The surface this binder covers is one face of a helix, and the loop just after it, in the bacterial large ribosomal subunit protein uL29. Charged side chains cluster at one end, two phenylalanines lie in the middle, and small or polar residues lead into the loop.

Target: MTKAKDLRVLADVELEEKLEETKRELFTLRFQLATAQSTNTARLSHLKKEVARLLTLKAERDASSKDKGAGR

Starting minibinder, 74 residues: PSEAERLIAEILRLIDIMKSKGALSPRMVSAARAEFEAVAADGSLPEKTRVGILKMMKAILENKLRKYEAAINN

This is the structural model for those sequences.
Amino acid sequence: MTKAKDLRVLADVELEEKLEETKRELFTLRFQLATAQSTNTARLSHLKKEVARLLTLKAERDASSKDKGAGR
Amino acid sequence: PSEAERLIAEILRLIDIMKSKGALSPRMVSAARAEFEAVAADGSLPEKTRVGILKMMKAILENKLRKYEAAINN
């Protein structure tokens, strides 16, 4: 797995896809924990942090994209 | 009814069946309902993603029931 700083190189589309994928994993693991099909609470904690990190990057890019029309 | 609404109904029926068979404890039923309802009510999820998550939840329950039935048949 790459470092948290490597998330900053994702294109906006890739960031959205990563956020949706990470949310899917989070909900799936929560359900597996609720039905006693997993005990991996450490991974749950990591996924929660990953979602928070991705949401922060998305908010930063949404604010930045208001200024970045053409790029030049 | 939407695909998400049909999946919700299927999941609720499956949970009730599994509870009556003893495949889910009362605590597991309550926890599973809370998680599935959270996904169903989350307005921030794209519909495609919501449907995909609900399908995954149904498959998780079906697999648990299948394992449970295999265990009691032996």

All structures and binding effects here are computed, and none was measured in an experiment.

Residues below belong to the binder unless marked as the target's. Helices 2 and 3 and their connecting loop form the starting interface: V39, L45 and I53 gather around target F27, while A32, E35, M57, I60 and L61 surround target F31. Each candidate is made from, and compared with, the reference, meaning the best design so far.

## Candidate 1: P46->S + M57->R

Predicted affinity is far lower with P46->S + M57->R. In the reference, loop residue P46 grazes target E20, and M57 on helix 3 rests against target F31. The candidate has no reliable pose. Putting a charge beside the aromatic ring may be costly, but the two changes cannot be separated.

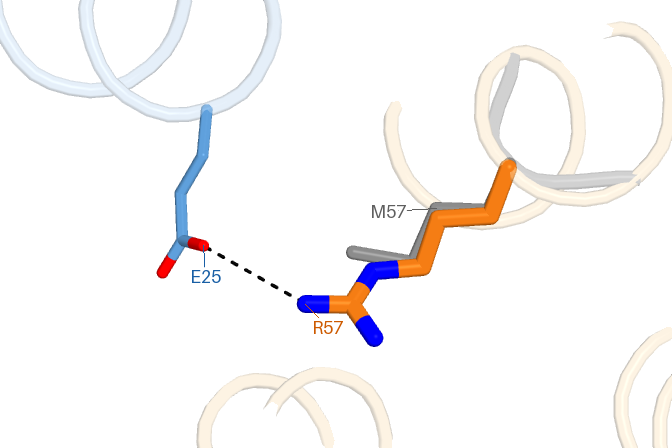
M57->R near target E25, with the old binder overlaid on the new pose, the old side chain gray, the new one orange and target residues blue. In every panel, a dashed line is a polar contact in that particular model; only those that persist from model to model count as bonds in the text.

## Candidate 2: L45->K

L45->K is inferior by the score. The loop leucine lies against target F27, and with lysine there the binder cannot be placed with confidence. The ring probably prefers an uncharged, hydrophobic neighbor.

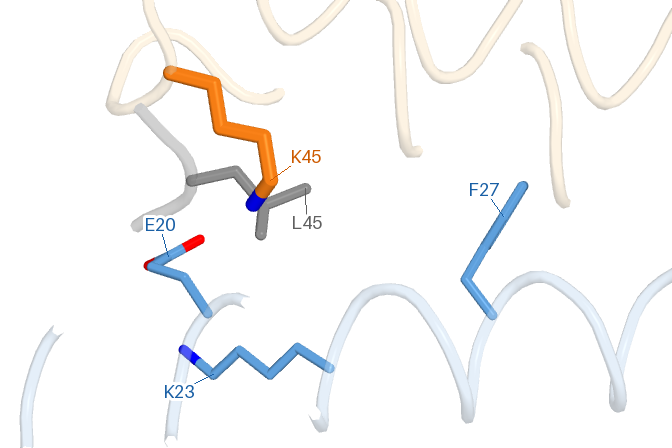
L45->K with target E20, K23 and F27.

## Candidate 3: A32->E + L45->R

Together, A32->E + L45->R give much lower predicted affinity. A32 on helix 2 and L45 normally cover target F31 and F27, respectively. The new binding geometry is uncertain, but both changes put charge at a nonpolar contact, and either could be responsible.

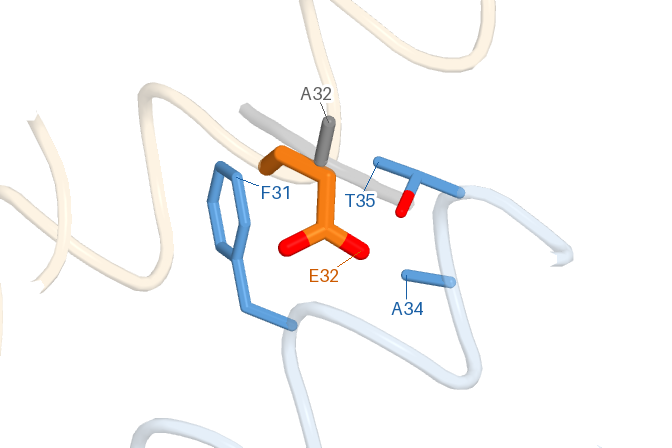
A32->E with target F31, A34 and T35.

## Candidate 4: M56->D + I72->V

Predicted affinity is higher with M56->D + I72->V, both on helix 3. Where methionine simply leans on target T28, aspartate hydrogen-bonds to it and forms a salt bridge with target R24. That arginine also gains a hydrogen bond to the backbone of G52.

Position 72 makes no lasting target contact either way, so the polar network is the likelier cause, though this pair does not isolate it. Both changes enter the reference.

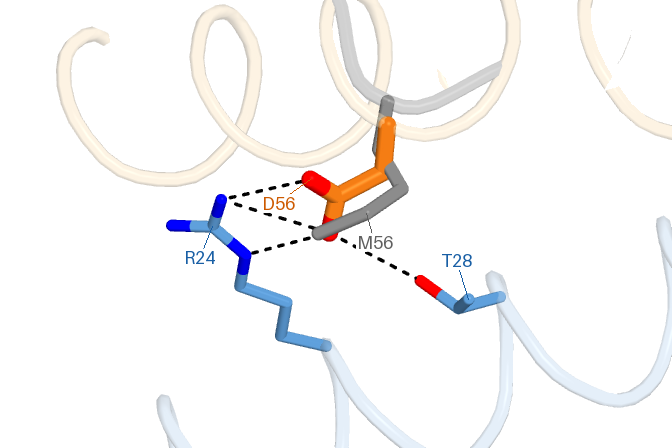
M56->D with target R24 and T28.

## Candidate 5: P46->F

P46->F is superior by the score and becomes the reference. Proline touches only target E20, whereas phenylalanine spans target E16 and E20 and adds a backbone hydrogen bond to the latter. The ring plausibly benefits from covering the glutamates' nonpolar stems. Elsewhere, D56 settles against target T28, and M57 loses contact with target F27.

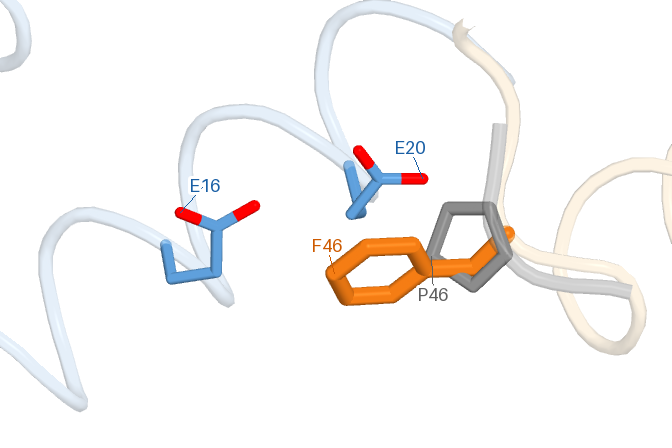
P46->F with target E16 and E20.

## Candidate 6: M57->W

With M57->W, predicted affinity is lower. Tryptophan keeps the contact with target F31 and hydrogen-bonds to the backbone of target F27. E35 also reaches target F31, and D42 forms a salt bridge with target K23. These gains leave the result unexplained, though the rigid ring may fit less comfortably than flexible methionine.

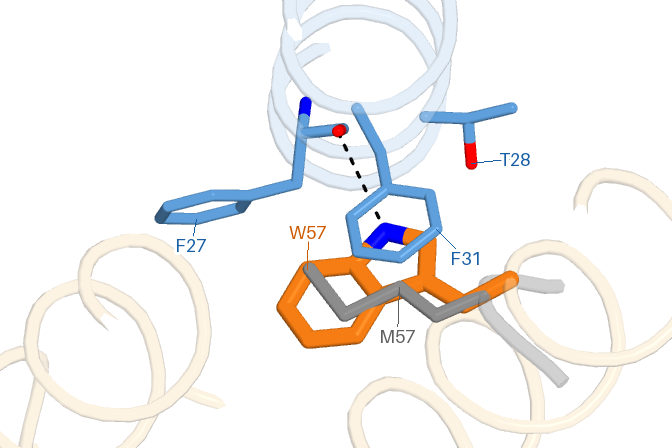
M57->W with target F27, T28 and F31.

## Candidate 7: A32->Y

A32->Y is far inferior by the score. Tyrosine extends alanine's contact with target F31 to target T35. Despite some gains nearby, A31 leaves target A34, while I60 loses its backbone hydrogen bond to target Q37 and K64 its packing there. The bulky ring seems to wedge this end of the interface apart.

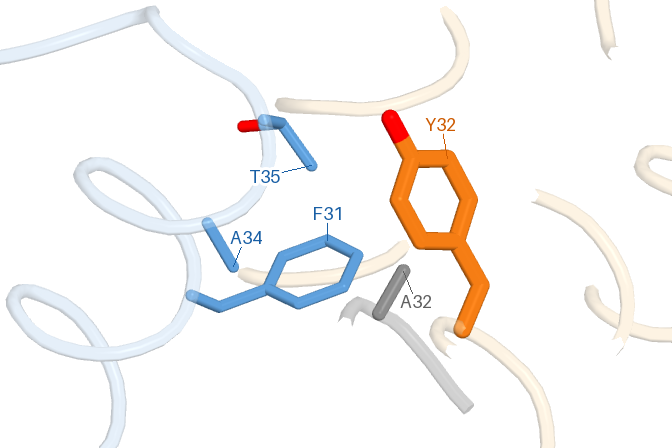
A32->Y with target F31, A34 and T35.

## Candidate 8: D56->H + K64->Y

Predicted affinity is much lower for D56->H + K64->Y. Histidine touches target R24 but lacks aspartate's salt bridge and its hydrogen bond to target T28. Farther along helix 3, tyrosine stays against target Q37 but gives up lysine's hydrogen bond to the backbone of target T35. L45, F46 and G52 lose interactions too, so the damage may have several sources.

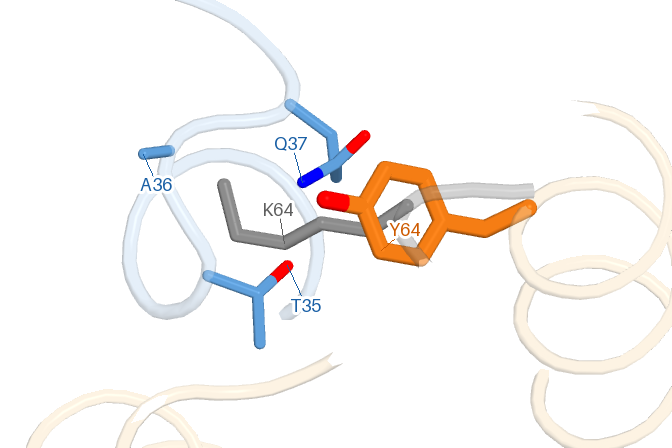
K64->Y with target T35, A36 and Q37.

## Candidate 9: A32->I + M57->R

By the score, A32->I + M57->R is far inferior. Both original residues touch target F31, and no dependable pose emerges for their replacements. Crowding by branched isoleucine, burial of arginine's charge, or both could be at fault.

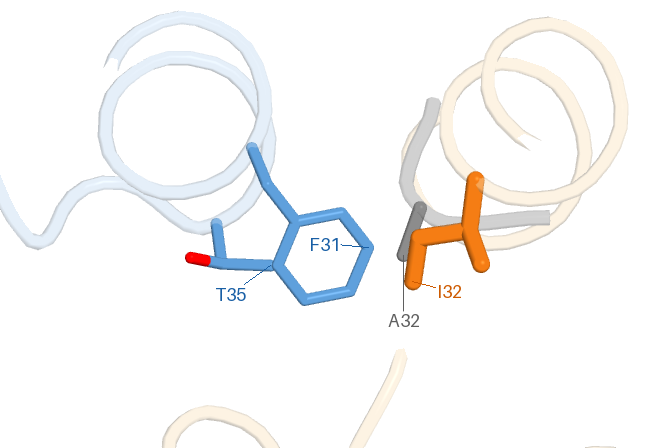
A32->I with target F31 and T35.

## Candidate 10: L61->M + K64->Q

The helix 3 pair L61->M + K64->Q has lower predicted affinity. Methionine preserves leucine's contact with target F31. Glutamine hydrogen-bonds to target Q37 but lets go of target T35, and F46 loses its backbone bond to target E20. Lysine's reach may matter, although the methionine could also contribute.

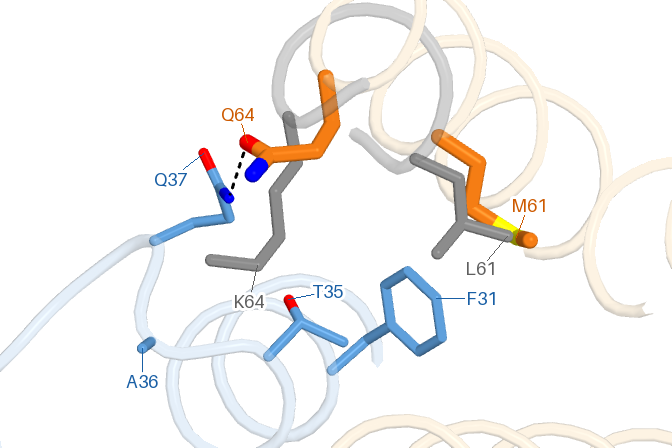
L61->M + K64->Q with target F31, T35, A36 and Q37.

## Candidate 11: D56->H

On its own, D56->H gives far lower predicted affinity. The salt bridge to target R24 disappears, and histidine only brushes target T28. The backbone bonds from G52 to target R24 and from I60 to target Q37 also go. This change could therefore account for a large drop in candidate 8 even without the tyrosine.

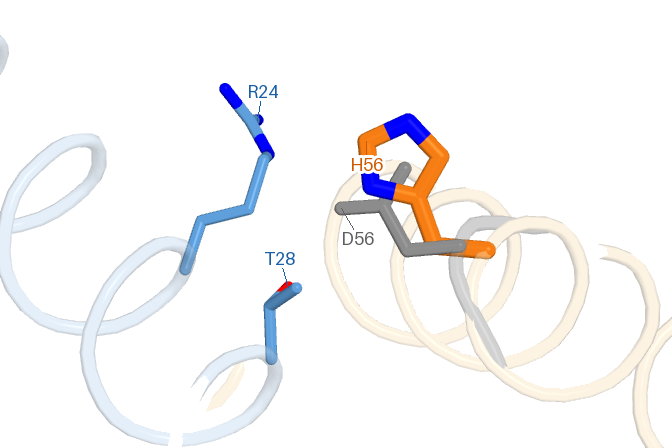
D56->H with target R24 and T28.

## Candidate 12: M28->H

M28->H leaves predicted affinity about the same. On helix 2, histidine keeps methionine's contact with target T35 and adds target A36. Meanwhile, K64 disengages from target T35 and F46 loses its bond to target E20. Gains and losses may cancel, and the reference keeps M28.

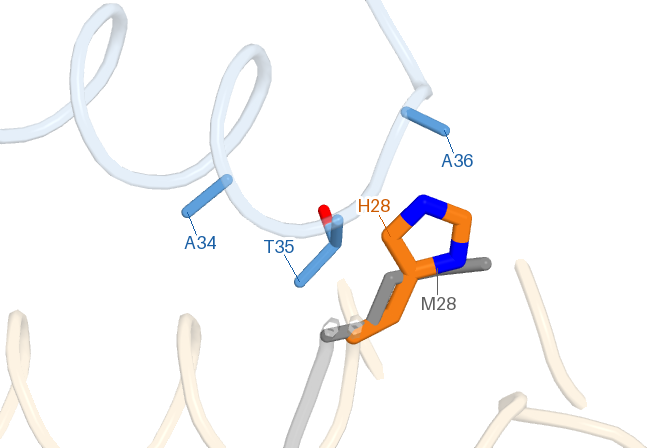
M28->H with target A34, T35 and A36.

## Candidate 13: G52->E

G52->E is level with the reference by the score and is not kept. At this helix 3 position, glycine's backbone hydrogen bond to target R24 gives way to packing and a salt bridge. With D56 already pairing with that arginine, a second acid may add little.

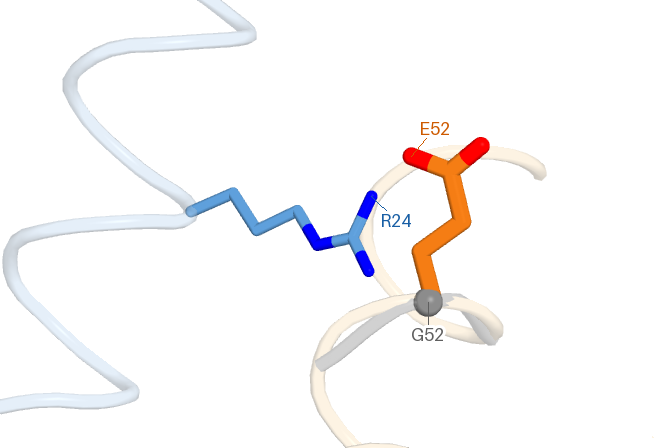
G52->E beside target R24.

## Candidate 14: G52->N

Predicted affinity is essentially unchanged by G52->N. Asparagine lies against target R24 in place of the backbone hydrogen bond, apparently an even trade. Glycine stays.

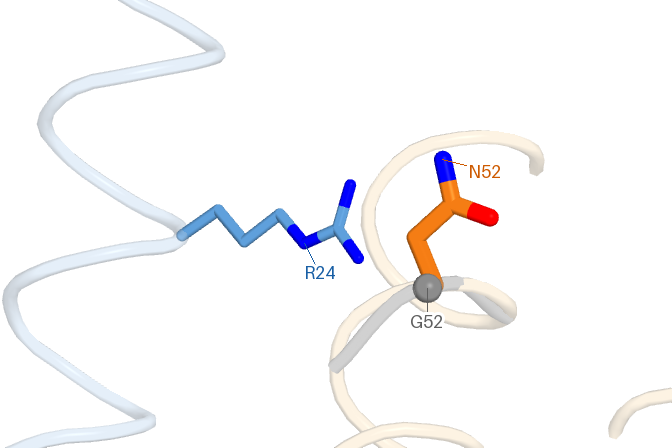
G52->N beside target R24.

## Candidate 15: A32->M

A32->M comes out inferior by the score. Methionine retains the contact with target F31 and adds target T35, so contacts alone do not explain the decline. Taken with the larger penalty for tyrosine, it suggests there is little room here.

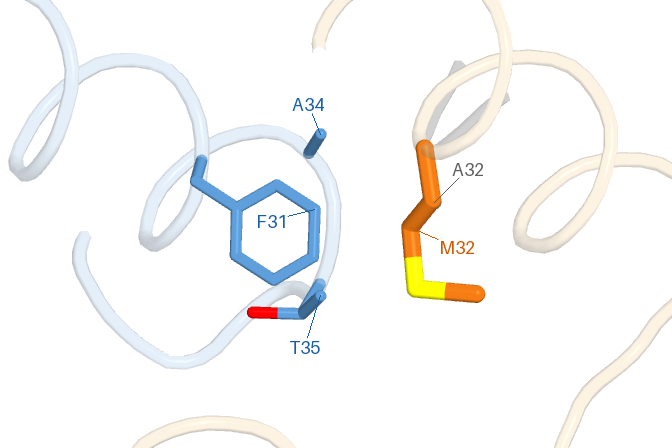
A32->M with target F31, A34 and T35.

## Candidate 16: D56->Q

For D56->Q, predicted affinity is lower. Glutamine still hydrogen-bonds to target T28 and touches target R24, but a neutral amide cannot form the salt bridge. F46 and G52 lose their backbone bonds to the target, and K64 its packing against target T35. The surviving bond to threonine may be why glutamine costs less than histidine.

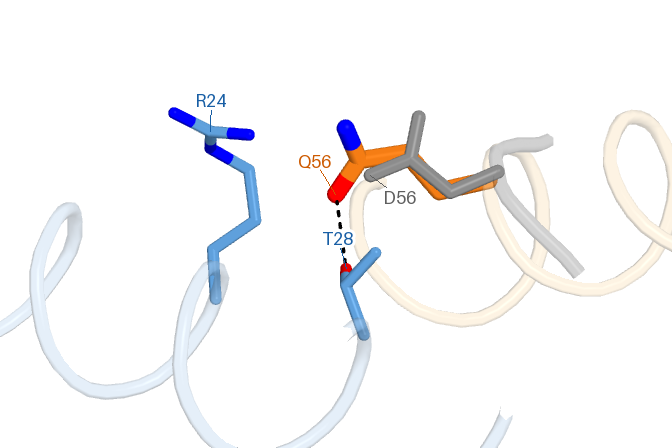
D56->Q with target R24 and T28.

## Candidate 17: F36->V

F36->V gives higher predicted affinity and is carried forward. F36 on helix 2 has no consistent target contact, and valine only skims target F31, which E35 now also touches. The smaller residue may let its neighbors settle around the target ring, though the contacts offer little evidence.

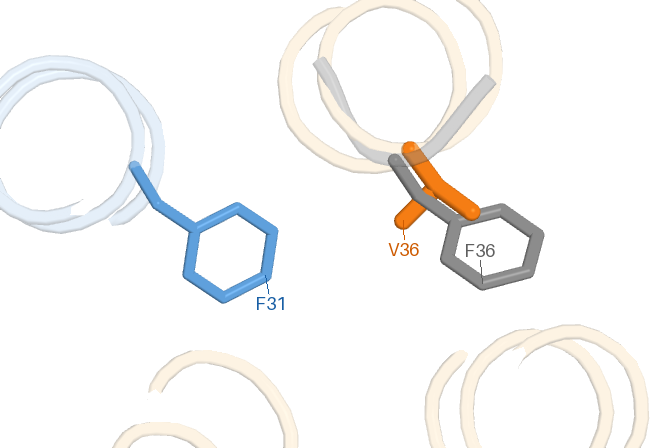
F36->V beside target F31.

## Candidate 18: L61->F

By the score, L61->F is inferior. Phenylalanine touches target F31, as leucine does, and also target T35. However, A32 parts from target F31, and the hydrogen bonds from I60 to target Q37 and from K64 to target T35 vanish. The extra bulk probably displaces these neighbors.

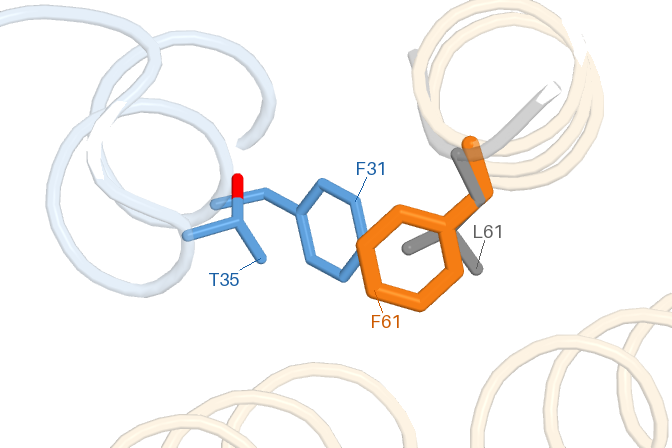
L61->F with target F31 and T35.

## Candidate 19: F46->S + M57->Y

Predicted affinity is lower with F46->S + M57->Y. Serine hydrogen-bonds to target E20 but gives up the ring's packing across target E16 and E20. Tyrosine keeps target F31 and adds packing and a hydrogen bond to the backbone at target F27, while I60 loses its bond to target Q37. Lost coverage at 46 and excess bulk at 57 are both plausible causes.

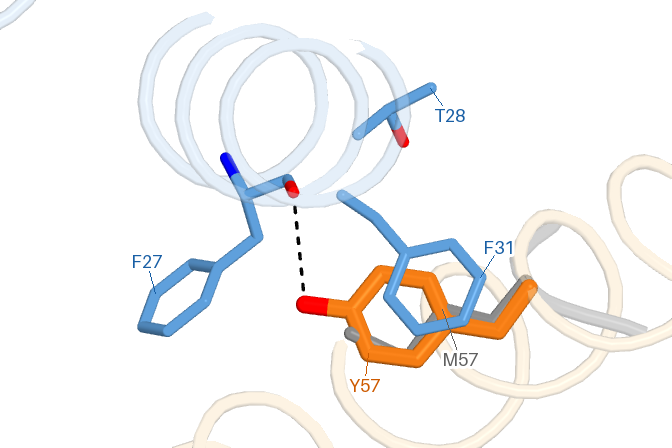
M57->Y with target F27, T28 and F31.

## What this target wants

The best design is candidate 17, which carries F36->V + P46->F + M56->D + I72->V. Its predicted affinity is far higher than the start's, and its interface is modelled with confidence.

Final binder: PSEAERLIAEILRLIDIMKSKGALSPRMVSAARAEVEAVAADGSLFEKTRVGILKDMKAILENKLRKYEAAVNN

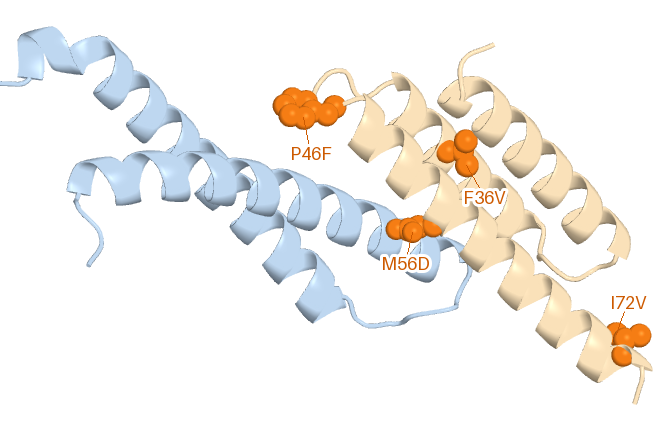
The final complex, with the target pale blue, the binder pale orange and side chains that differ from the start as orange spheres.

The predictions favor a hydrophobic center built from modest side chains: V39, L45 and I53 against target F27, and A32, M57, I60 and L61 around target F31. Just off that patch, valine is preferred to phenylalanine at 36.

Toward the charged end, they favor aspartate at 56, which engages both target R24 and T28, and phenylalanine at 46, lying across target E16 and E20. The best model also pairs E35 with target R30 and holds the far end through hydrogen bonds from K64 and the I60 backbone to target T35 and Q37. Positions 28 and 52 tolerate the substitutions tried.

The predictions argue against charge at the nonpolar contacts, most directly at 45, against larger residues at 32, against aromatic rings at 57 and 61, and against giving up the acid at 56. Around target F31, a side chain that fits is expected to serve better than a bigger one that touches more.